Mutating a minibinder against a cytidylate kinase-like protein

The starting design is a 71-residue helical minibinder, modelled against a cytidylate kinase-like family protein from Bryobacteraceae.

Target: MYRVLTVGREFGSGGAGIAKAAAERLGWRLLDNALVMQIAEAARVAPELARRFDEQVDGWLHRVSRMALWHGGFEGVAAPEAANVFDARTQASLAGSLIREAHRQGECVVVGRAGQCILQGEVDAFHVFVYAPWDQKVARVKKRLGDGVDAAELIRVTDRMRSEYVRMNYGCNWKDPHLYHLMVSSCIGEEGAAAAILAAMGFGQ

Starting design: MLDEADDYLKKNFPEEKYEYMKKRLEFSRDILLSFFKRKFPGKKGERFFKISFKILLNSPNFIKFLKNDED

A model of the two together, with the target as the first chain:
Amino acid sequence: MYRVLTVGREFGSGGAGIAKAAAERLGWRLLDNALVMQIAEAARVAPELARRFDEQVDGWLHRVSRMALWHGGFEGVAAPEAANVFDARTQASLAGSLIREAHRQGECVVVGRAGQCILQGEVDAFHVFVYAPWDQKVARVKKRLGDGVDAAELIRVTDRMRSEYVRMNYGCNWKDPHLYHLMVSSCIGEEGAAAAILAAMGFGQ
Amino acid sequence: MLDEADDYLKKNFPEEKYEYMKKRLEFSRDILLSFFKRKFPGKKGERFFKISFKILLNSPNFIKFLKNDED
């Protein structure tokens, strides 16, 4: 019986919405890309702050929280990682460790961050990739971000970054069909895609 | 930790969204707790967990991501 669903997706495909719909239908918890990154940053910084500001962590956090220097940018404390290979590798390793903790707890949907690679050997993890026709991705991006945005460039750059993350950190080809149990187009609709995923997992039949 | 999470929810979200946001907060807490207890035994792991959760709750970006499950 599957206990984890991983969702890879093209930018603009609506894959995040499909993942949320699947989580809601399963009654499972959702770990999307943004949440993983916030948790990973907190996990990265906490030991350093504990060592440096033992009894004064609350005061320090109050002082700097309004500066929006959270991600890698704590001025003068958890000094932002100089953008280099070691820092990127450490962040990916932390994200991987946190996704493995989520898997141990089970009953969760993991969006992005190479969950399909991290959990590849786990028999209780189901891996899905969501894609969509180009014009639908462009329309979705423009609807969300406005007509003034270069939707085509954003889709191309974001998907390249996703592909490189998976390749550089896990040696996987992001769109390799052998990483996934199911590849589904969002053109069949959010609820249709969520229903197809659950059926393939053996739920709701 | 429940007191902090409950206060966080009341401070940042309308009541009708509590159940969904509570699930996401509790998941974040559970992940951090299990991570630190696995990597650092005893009181050190507990202390790092507590600090990490306080860091998370004080992040201005965190509330944005809890409100919306956007990319």
């Amino acid at each position: 019986m599957y206990r984890v669903l991983t969702v890879g997706r093209e930018f603009g495909s609506g894959g995040a919405g499909i993942a949320k719909a699947a989580a809601e239908r399963l009654g499972w918890r959702l770990l999307d890309n943004a949440l993983v990154m916030q948790i990973a940053e907190a996990a990265r910084v906490a030991p350093e702050l504990a060592r440096r500001f033992d009894e004064q962590v609350d005061g320090w956090l109050h002082r700097v929280s309004r500066m929006a220097l959270w991600h890698g940018g704590f001025e003068g404390v958890a000094a932002p990682e100089a953008a280099n290979v070691f820092d990127a590798r450490t962040q990916a390793s932390l994200a991987g460790s946190l996704i493995r903790e989520a898997h141990r707890q089970g009953e969760c949907v993991v969006v992005g961050r190479a969950g399909q690679c991290i959990l590849q050997g786990e028999v209780d993890a189901f891996h899905v990739f969501v894609y969509a026709p180009w014009d639908q991705k462009v329309a979705r991006v423009k609807k969300r971000l406005g007509d003034g945005v270069d939707a085509a460039e954003l889709i191309r750059v974001t998907d390249r970054m996703r592909s490189e993350y998976v390749r550089m950190n896990y040696g996987c080809n992001w769109k390799d069909p052998h990483l996934y149990h199911l590849m589904v187009s969002s053109c069949i609709g959010e609820e249709g895609a969520a229903a197809a995923i659950l059926a393939a997992m053996g739920f709701g039949q | 930790m429940l007191d902090e999470a409950d206060d966080y929810l009341k401070k940042n979200f309308p009541e009708e969204k509590y159940e969904y946001m509570k699930k996401r907060l509790e998941f974040s807490r559970d992940i951090l707790l299990s991570f630190f207890k696995r990597k650092f035994p005893g009181k050190k792991g507990e202390r790092f967990f507590k600090i990490s959760f306080k860091i998370l709750l004080n992040s201005p970006n965190f509330i944005k991501f809890l409100k919306n499950d956007e990319d």

Binder helices 2 and 3 make most of the contacts, covering a largely nonpolar target surface around I39, A42, A43 and L98, with salt bridges at its edges. Every structure and outcome here comes from prediction rather than experiment. Each variant is compared with its parent, the best design so far. Residues belong to the binder unless marked as the target's.

1. Is the Y20F, N58S variant predicted to bind more strongly or more weakly than the parent? Result: More strongly. Without its hydroxyl, F20 keeps target K20 and adds target L30, plausibly suiting that nonpolar neighbour. S58 gives up a backbone hydrogen bond to target W70, while R24 gains one to target L30. This variant becomes the parent.

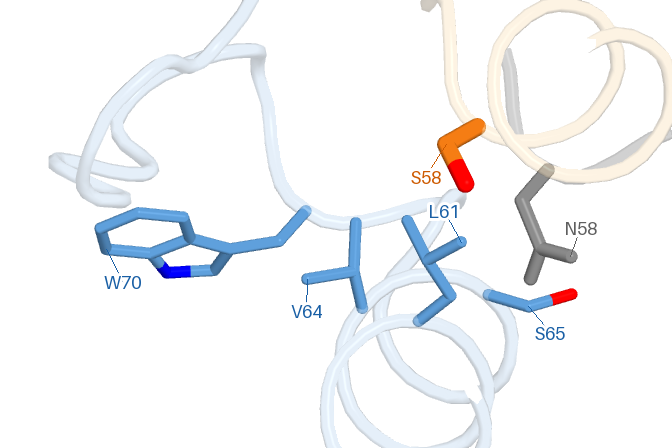
N58S near target L61, S65 and W70, with the old side chain gray, the new one orange and target residues blue. Dashes in these pictures mark polar contacts in a single prediction; the text follows the consensus of the predictions, so the two can differ.

2. True or false: F36R, F62A and F65K weaken predicted binding. Result: True, by a large margin. R36 abandons target A43 and P47, A62 loses target L35, and K65 keeps target Q38 but not A34. Removing so much aromatic packing at once probably explains the drop.

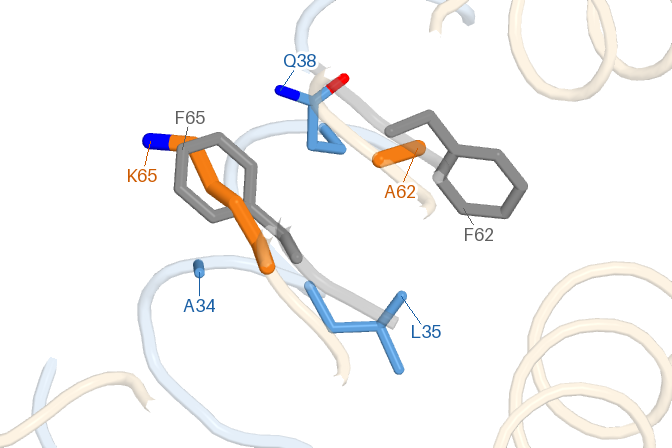
F65K and F62A beside target A34, L35 and Q38.

3. Characterise the predicted outcome of F36Y with I55F. Result: Impaired binding. Y36 hydrogen-bonds to the backbone of target A43 but loses P47. F55 trades target A46 for E41 and L61. Either larger side chain may fit this shallow, alanine-rich surface less well.

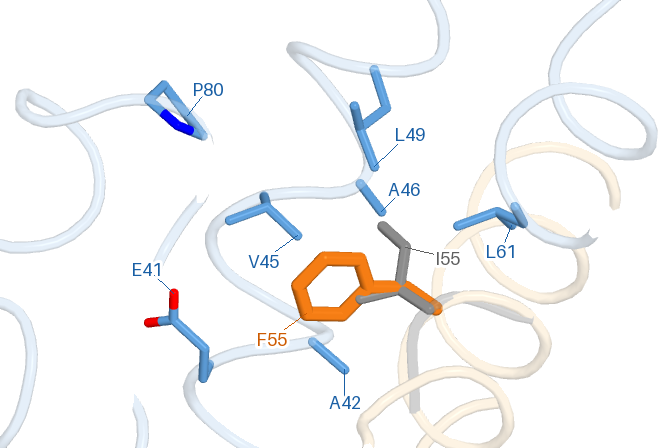
I55F among target E41, A42, V45, A46 and L61.

4. Predict the effect of I31L, L57V and D69N on complex formation. Result: It is predicted to be favoured. L31 trades target I39 and L98 for E101, and V57, like the leucine before it, makes no lasting contact. Neutral N69, unlike the parent's aspartate, packs against target A16 and L30 and hydrogen-bonds to the A16 backbone. D71 gains hydrogen bonds too, so a better anchored tail may contribute. All three mutations are kept.

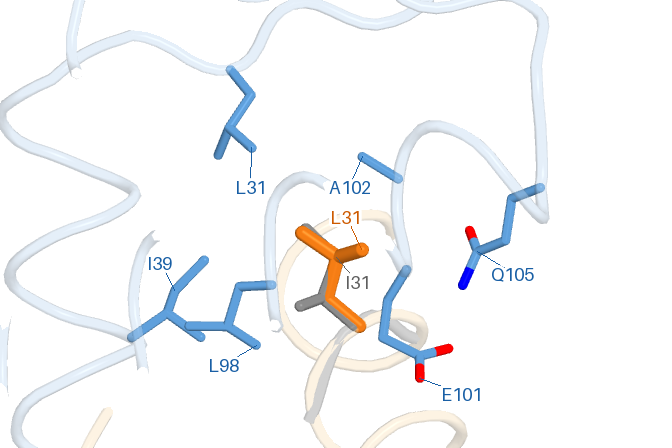
I31L among target L31, I39, L98, E101 and A102.

5. Should the L32I, L56S, N61T variant bind more strongly or more weakly? Result: Far more weakly in the model, and the binder shifts position. I32 loses target A43. S56 hydrogen-bonds to target Q38 but no longer covers I39 and A42, probably a poor exchange. Position 61 is marginal before and after.

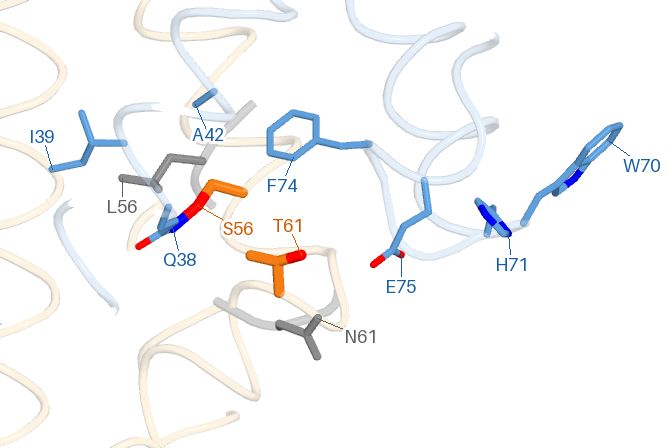
L56S and N61T with target Q38, I39, A42 and E75.

6. True or false: S34P with F35H weakens predicted binding. Result: True, severely. P34 cannot make serine's hydrogen bonds to target E101 and Q105, and proline tends to disrupt helices. H35 only grazes target A43, L94 and S97, where phenylalanine was well seated.

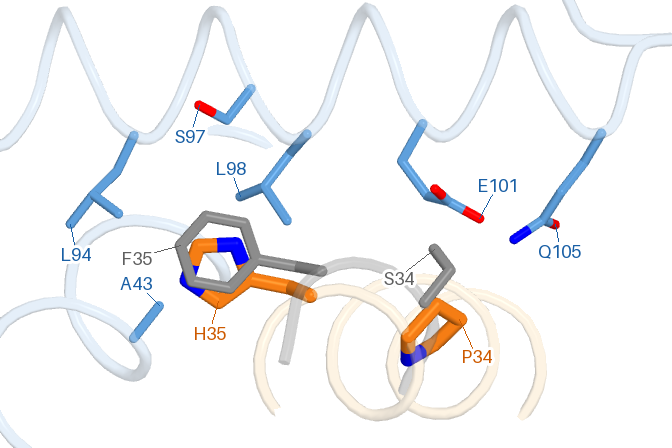
F35H and S34P facing target L94, S97, E101 and Q105.

7. Characterise the predicted outcome of R24K with D71F. Result: Impaired binding. K24 keeps the salt bridge to target D32 but loses the hydrogen bond to the L30 backbone. F71 forfeits aspartate's salt bridge to target R9 and hydrogen bonds to the G12 and A16 backbone, a site that seems suited to a carboxylate.

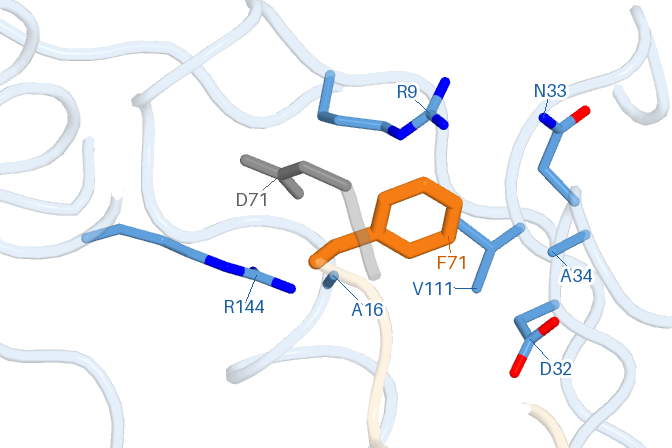
D71F near target R9, A16 and R144.

8. Predict the effect of L32F and N69D on complex formation. Result: It is predicted to be strongly disfavoured. F32 adds target A42, but neighbouring F35 loses target A43, suggesting crowding. D69 gives up asparagine's hold on target A16 and L30.

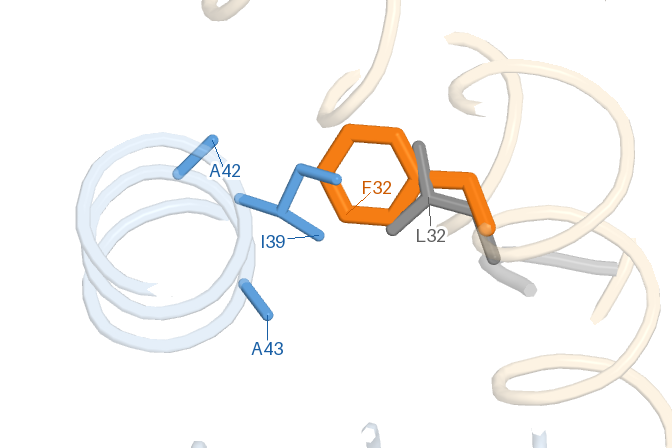
L32F against target I39, A42 and A43.

9. Is the K23R, N61L, E70G variant a stronger or weaker predicted binder? Result: Weaker. R23 gains a hydrogen bond to the backbone of target G27, L61 stays marginal, and G70 preserves the backbone bond to target D32. These contacts offer little explanation, though glycine may loosen the tail.

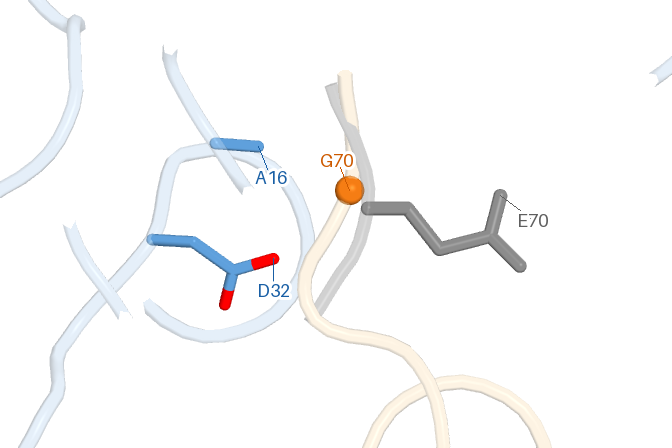
E70G near target A16 and D32.

10. True or false: R24H with L32F weakens predicted binding. Result: True, greatly, and the binder moves. The shorter H24 keeps its hydrogen bond to target L30 but loses the D32 salt bridge and L35 packing. F32 trades target A43 for A42. L32F again accompanies a large loss, though never alone.

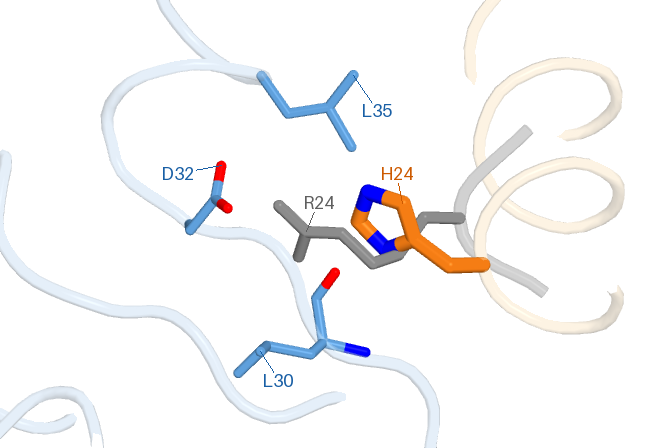
R24H beside target L30, D32 and L35.

11. Characterise the predicted outcome of D30Q, R38W and I55L. Result: Impaired binding. Q30 and W38 remove the salt bridges to target R29 and E101, respectively, and the tryptophan finds no stable partner. L55 leaves target A42 and W60 for L49, L61 and F74. The lost charge pairing is one plausible cause.

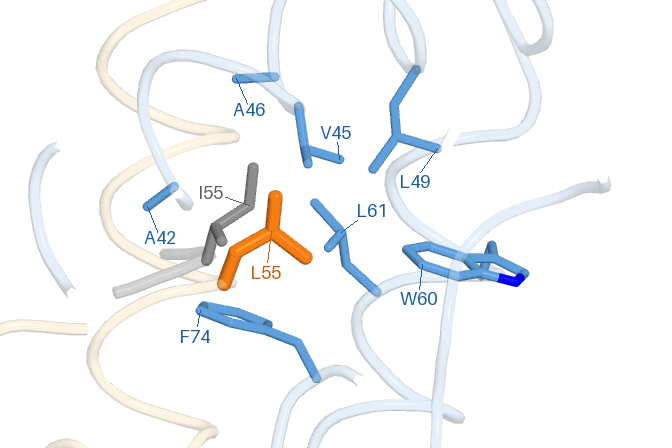
I55L among target A42, L49, W60, L61 and F74.

12. Predict the effect of F20A and K23L on complex formation. Result: It is predicted to be strongly disfavoured. Alanine cannot reach target K20 and L30 as the ring did, and L23 loses even lysine's faint contacts. Since K23 was barely engaged, the missing ring is the likelier cause.

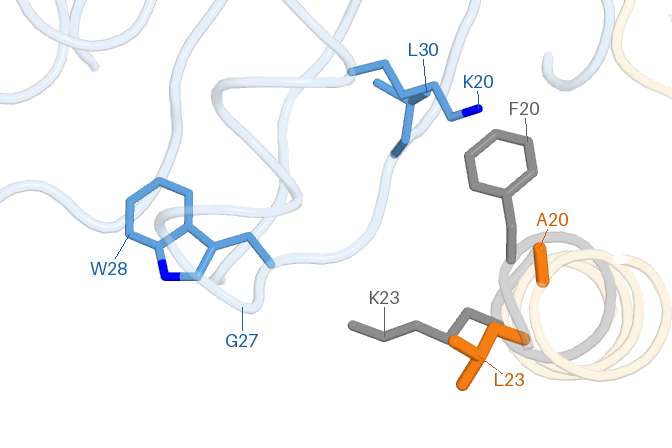
F20A and K23L near target K20, G27 and L30.

13. Should the I55V, L56R variant bind more strongly or more weakly? Result: Much more weakly in the model. V55 retreats from target A42, A46 and W60. R56, like serine earlier, hydrogen-bonds to target Q38 but leaves I39 and A42, again suggesting that this position needs a nonpolar side chain.

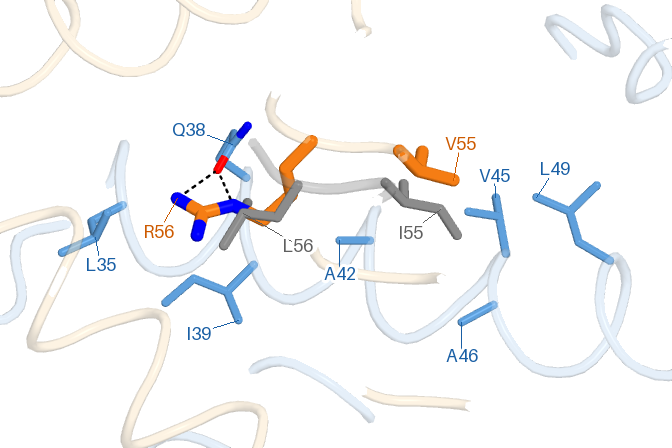
I55V and L56R facing target Q38, I39, A42 and V45.

14. True or false: F40Y, K54A and F65A weaken predicted binding. Result: False, they strengthen it. Y40 just brushes target P47. A54 exchanges contacts with target D58 and L61 for packing on W60, while R47 takes over the D58 salt bridge. A65 keeps target A34 and swaps Q38 and W70 for L35. Smaller side chains may allow a closer fit. This becomes the parent.

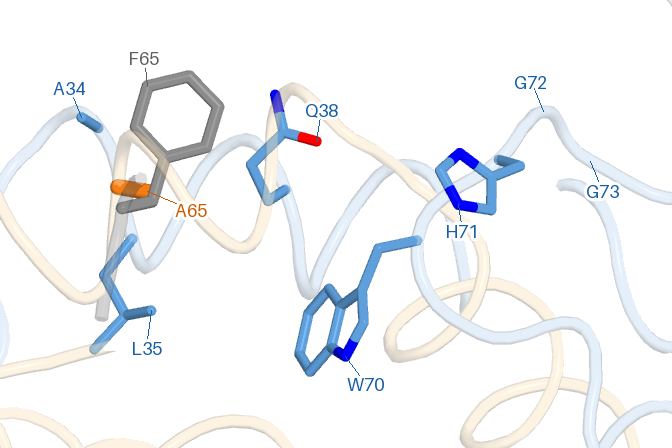
F65A beside target A34, L35, Q38 and W70.

15. Characterise the predicted outcome of F35W with I55V. Result: Essentially unchanged binding, so the parent stays. W35 retains phenylalanine's contacts, adds target E101 and hydrogen-bonds to S97, while V55 loses target A46. The effects may cancel, but valine's tolerance here points to L56R as the main problem in variant 13.

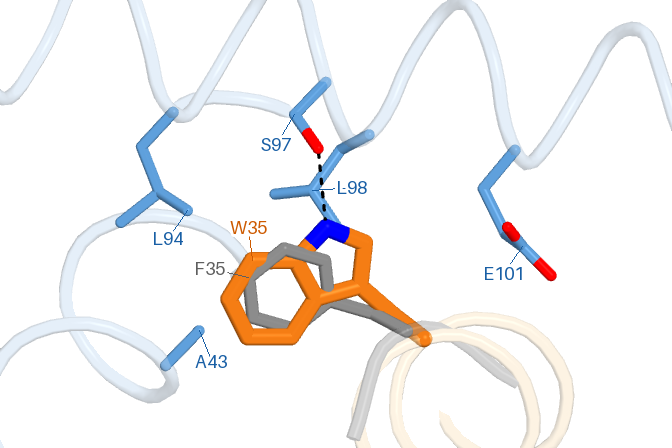
F35W among target A43, L94, S97, L98 and E101.

16. Predict the effect of E4D and L66F on complex formation. Result: It is predicted to be disfavoured. D4 settles against target S65, while F66 loses leucine's light touch on target L35 and W70. F20 and R24 also lose contacts with target L30, so the cost may be indirect.

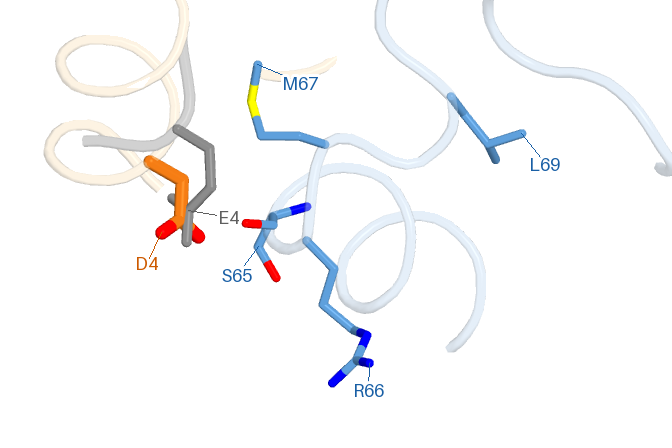
E4D near target S65 and L69.

17. Is the F20Y, F35R, E70F variant a stronger or weaker predicted binder? Result: Neither, it is about on par and is not kept. Y20 packs on target K20 and L30 as phenylalanine does, and position 70 stays peripheral. R35 only skims the patch around target L94 and L98. Such tolerance suggests that proline was the greater liability in variant 6.

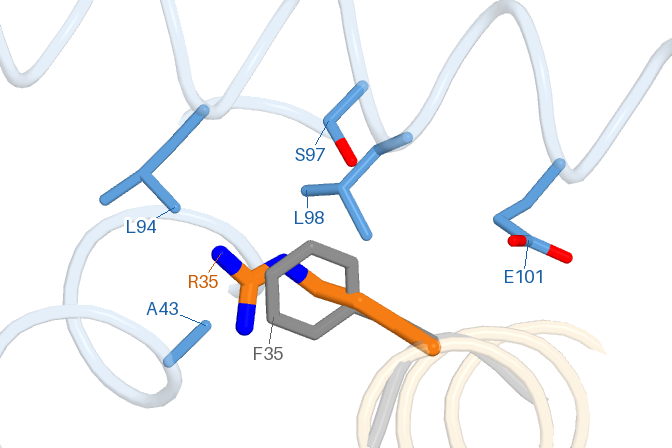
F35R facing target A43, L94, L98 and E101.

18. True or false: A54K with V57L weakens predicted binding. Result: False, it barely shifts, and the parent stays. Both restore starting residues. K54 packs on target L61 instead of W60, and L57 still touches target W70 but loses the backbone hydrogen bond. This hints that variant 14 owed more to F40Y or F65A than to K54A.

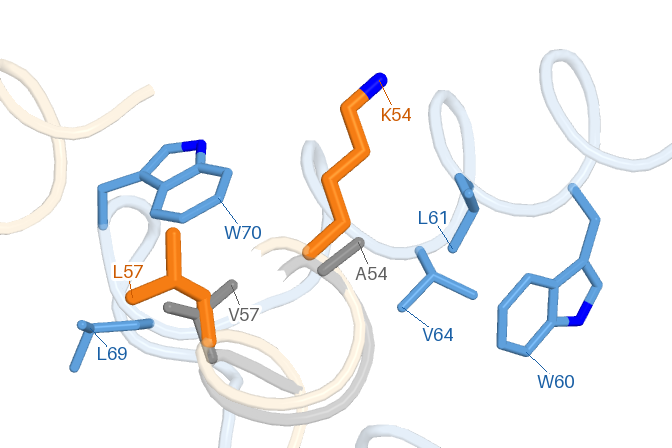
A54K and V57L near target W60, L61 and W70.

The best design is variant 14, which carries Y20F, I31L, F40Y, K54A, L57V, N58S, F65A and D69N. It is predicted to bind far better than the start, with a confidently modelled interface.

Final design: MLDEADDYLKKNFPEEKYEFMKKRLEFSRDLLLSFFKRKYPGKKGERFFKISFAILVSSPNFIKALKNNED

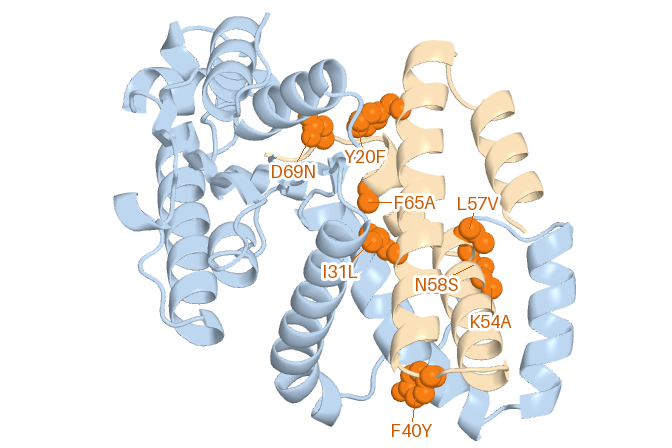
The final complex, target pale blue and binder pale orange, with side chains that differ from the start as orange spheres.

Because mutations came in groups, preferences at single positions are inferences. The predictions favour a nonpolar centre: L32 and L56 over target I39, A42 and A43, F36 against target P47, and isoleucine or possibly valine at 55. They favour an aromatic ring at 20 against target K20 and L30, while 35 is more permissive and 65 needs only alanine.

Around that centre, they favour R24, D30 and R38 paired with target D32, R29 and E101, and S34 hydrogen-bonding to target E101 and Q105. In the tail they favour neutral N69 at target A16 and acidic D71 at the target's glycine-rich loop. They disfavour polar residues at 56, phenylalanine or isoleucine at 32, proline at 34, and trading the edge salt bridges for uncharged side chains.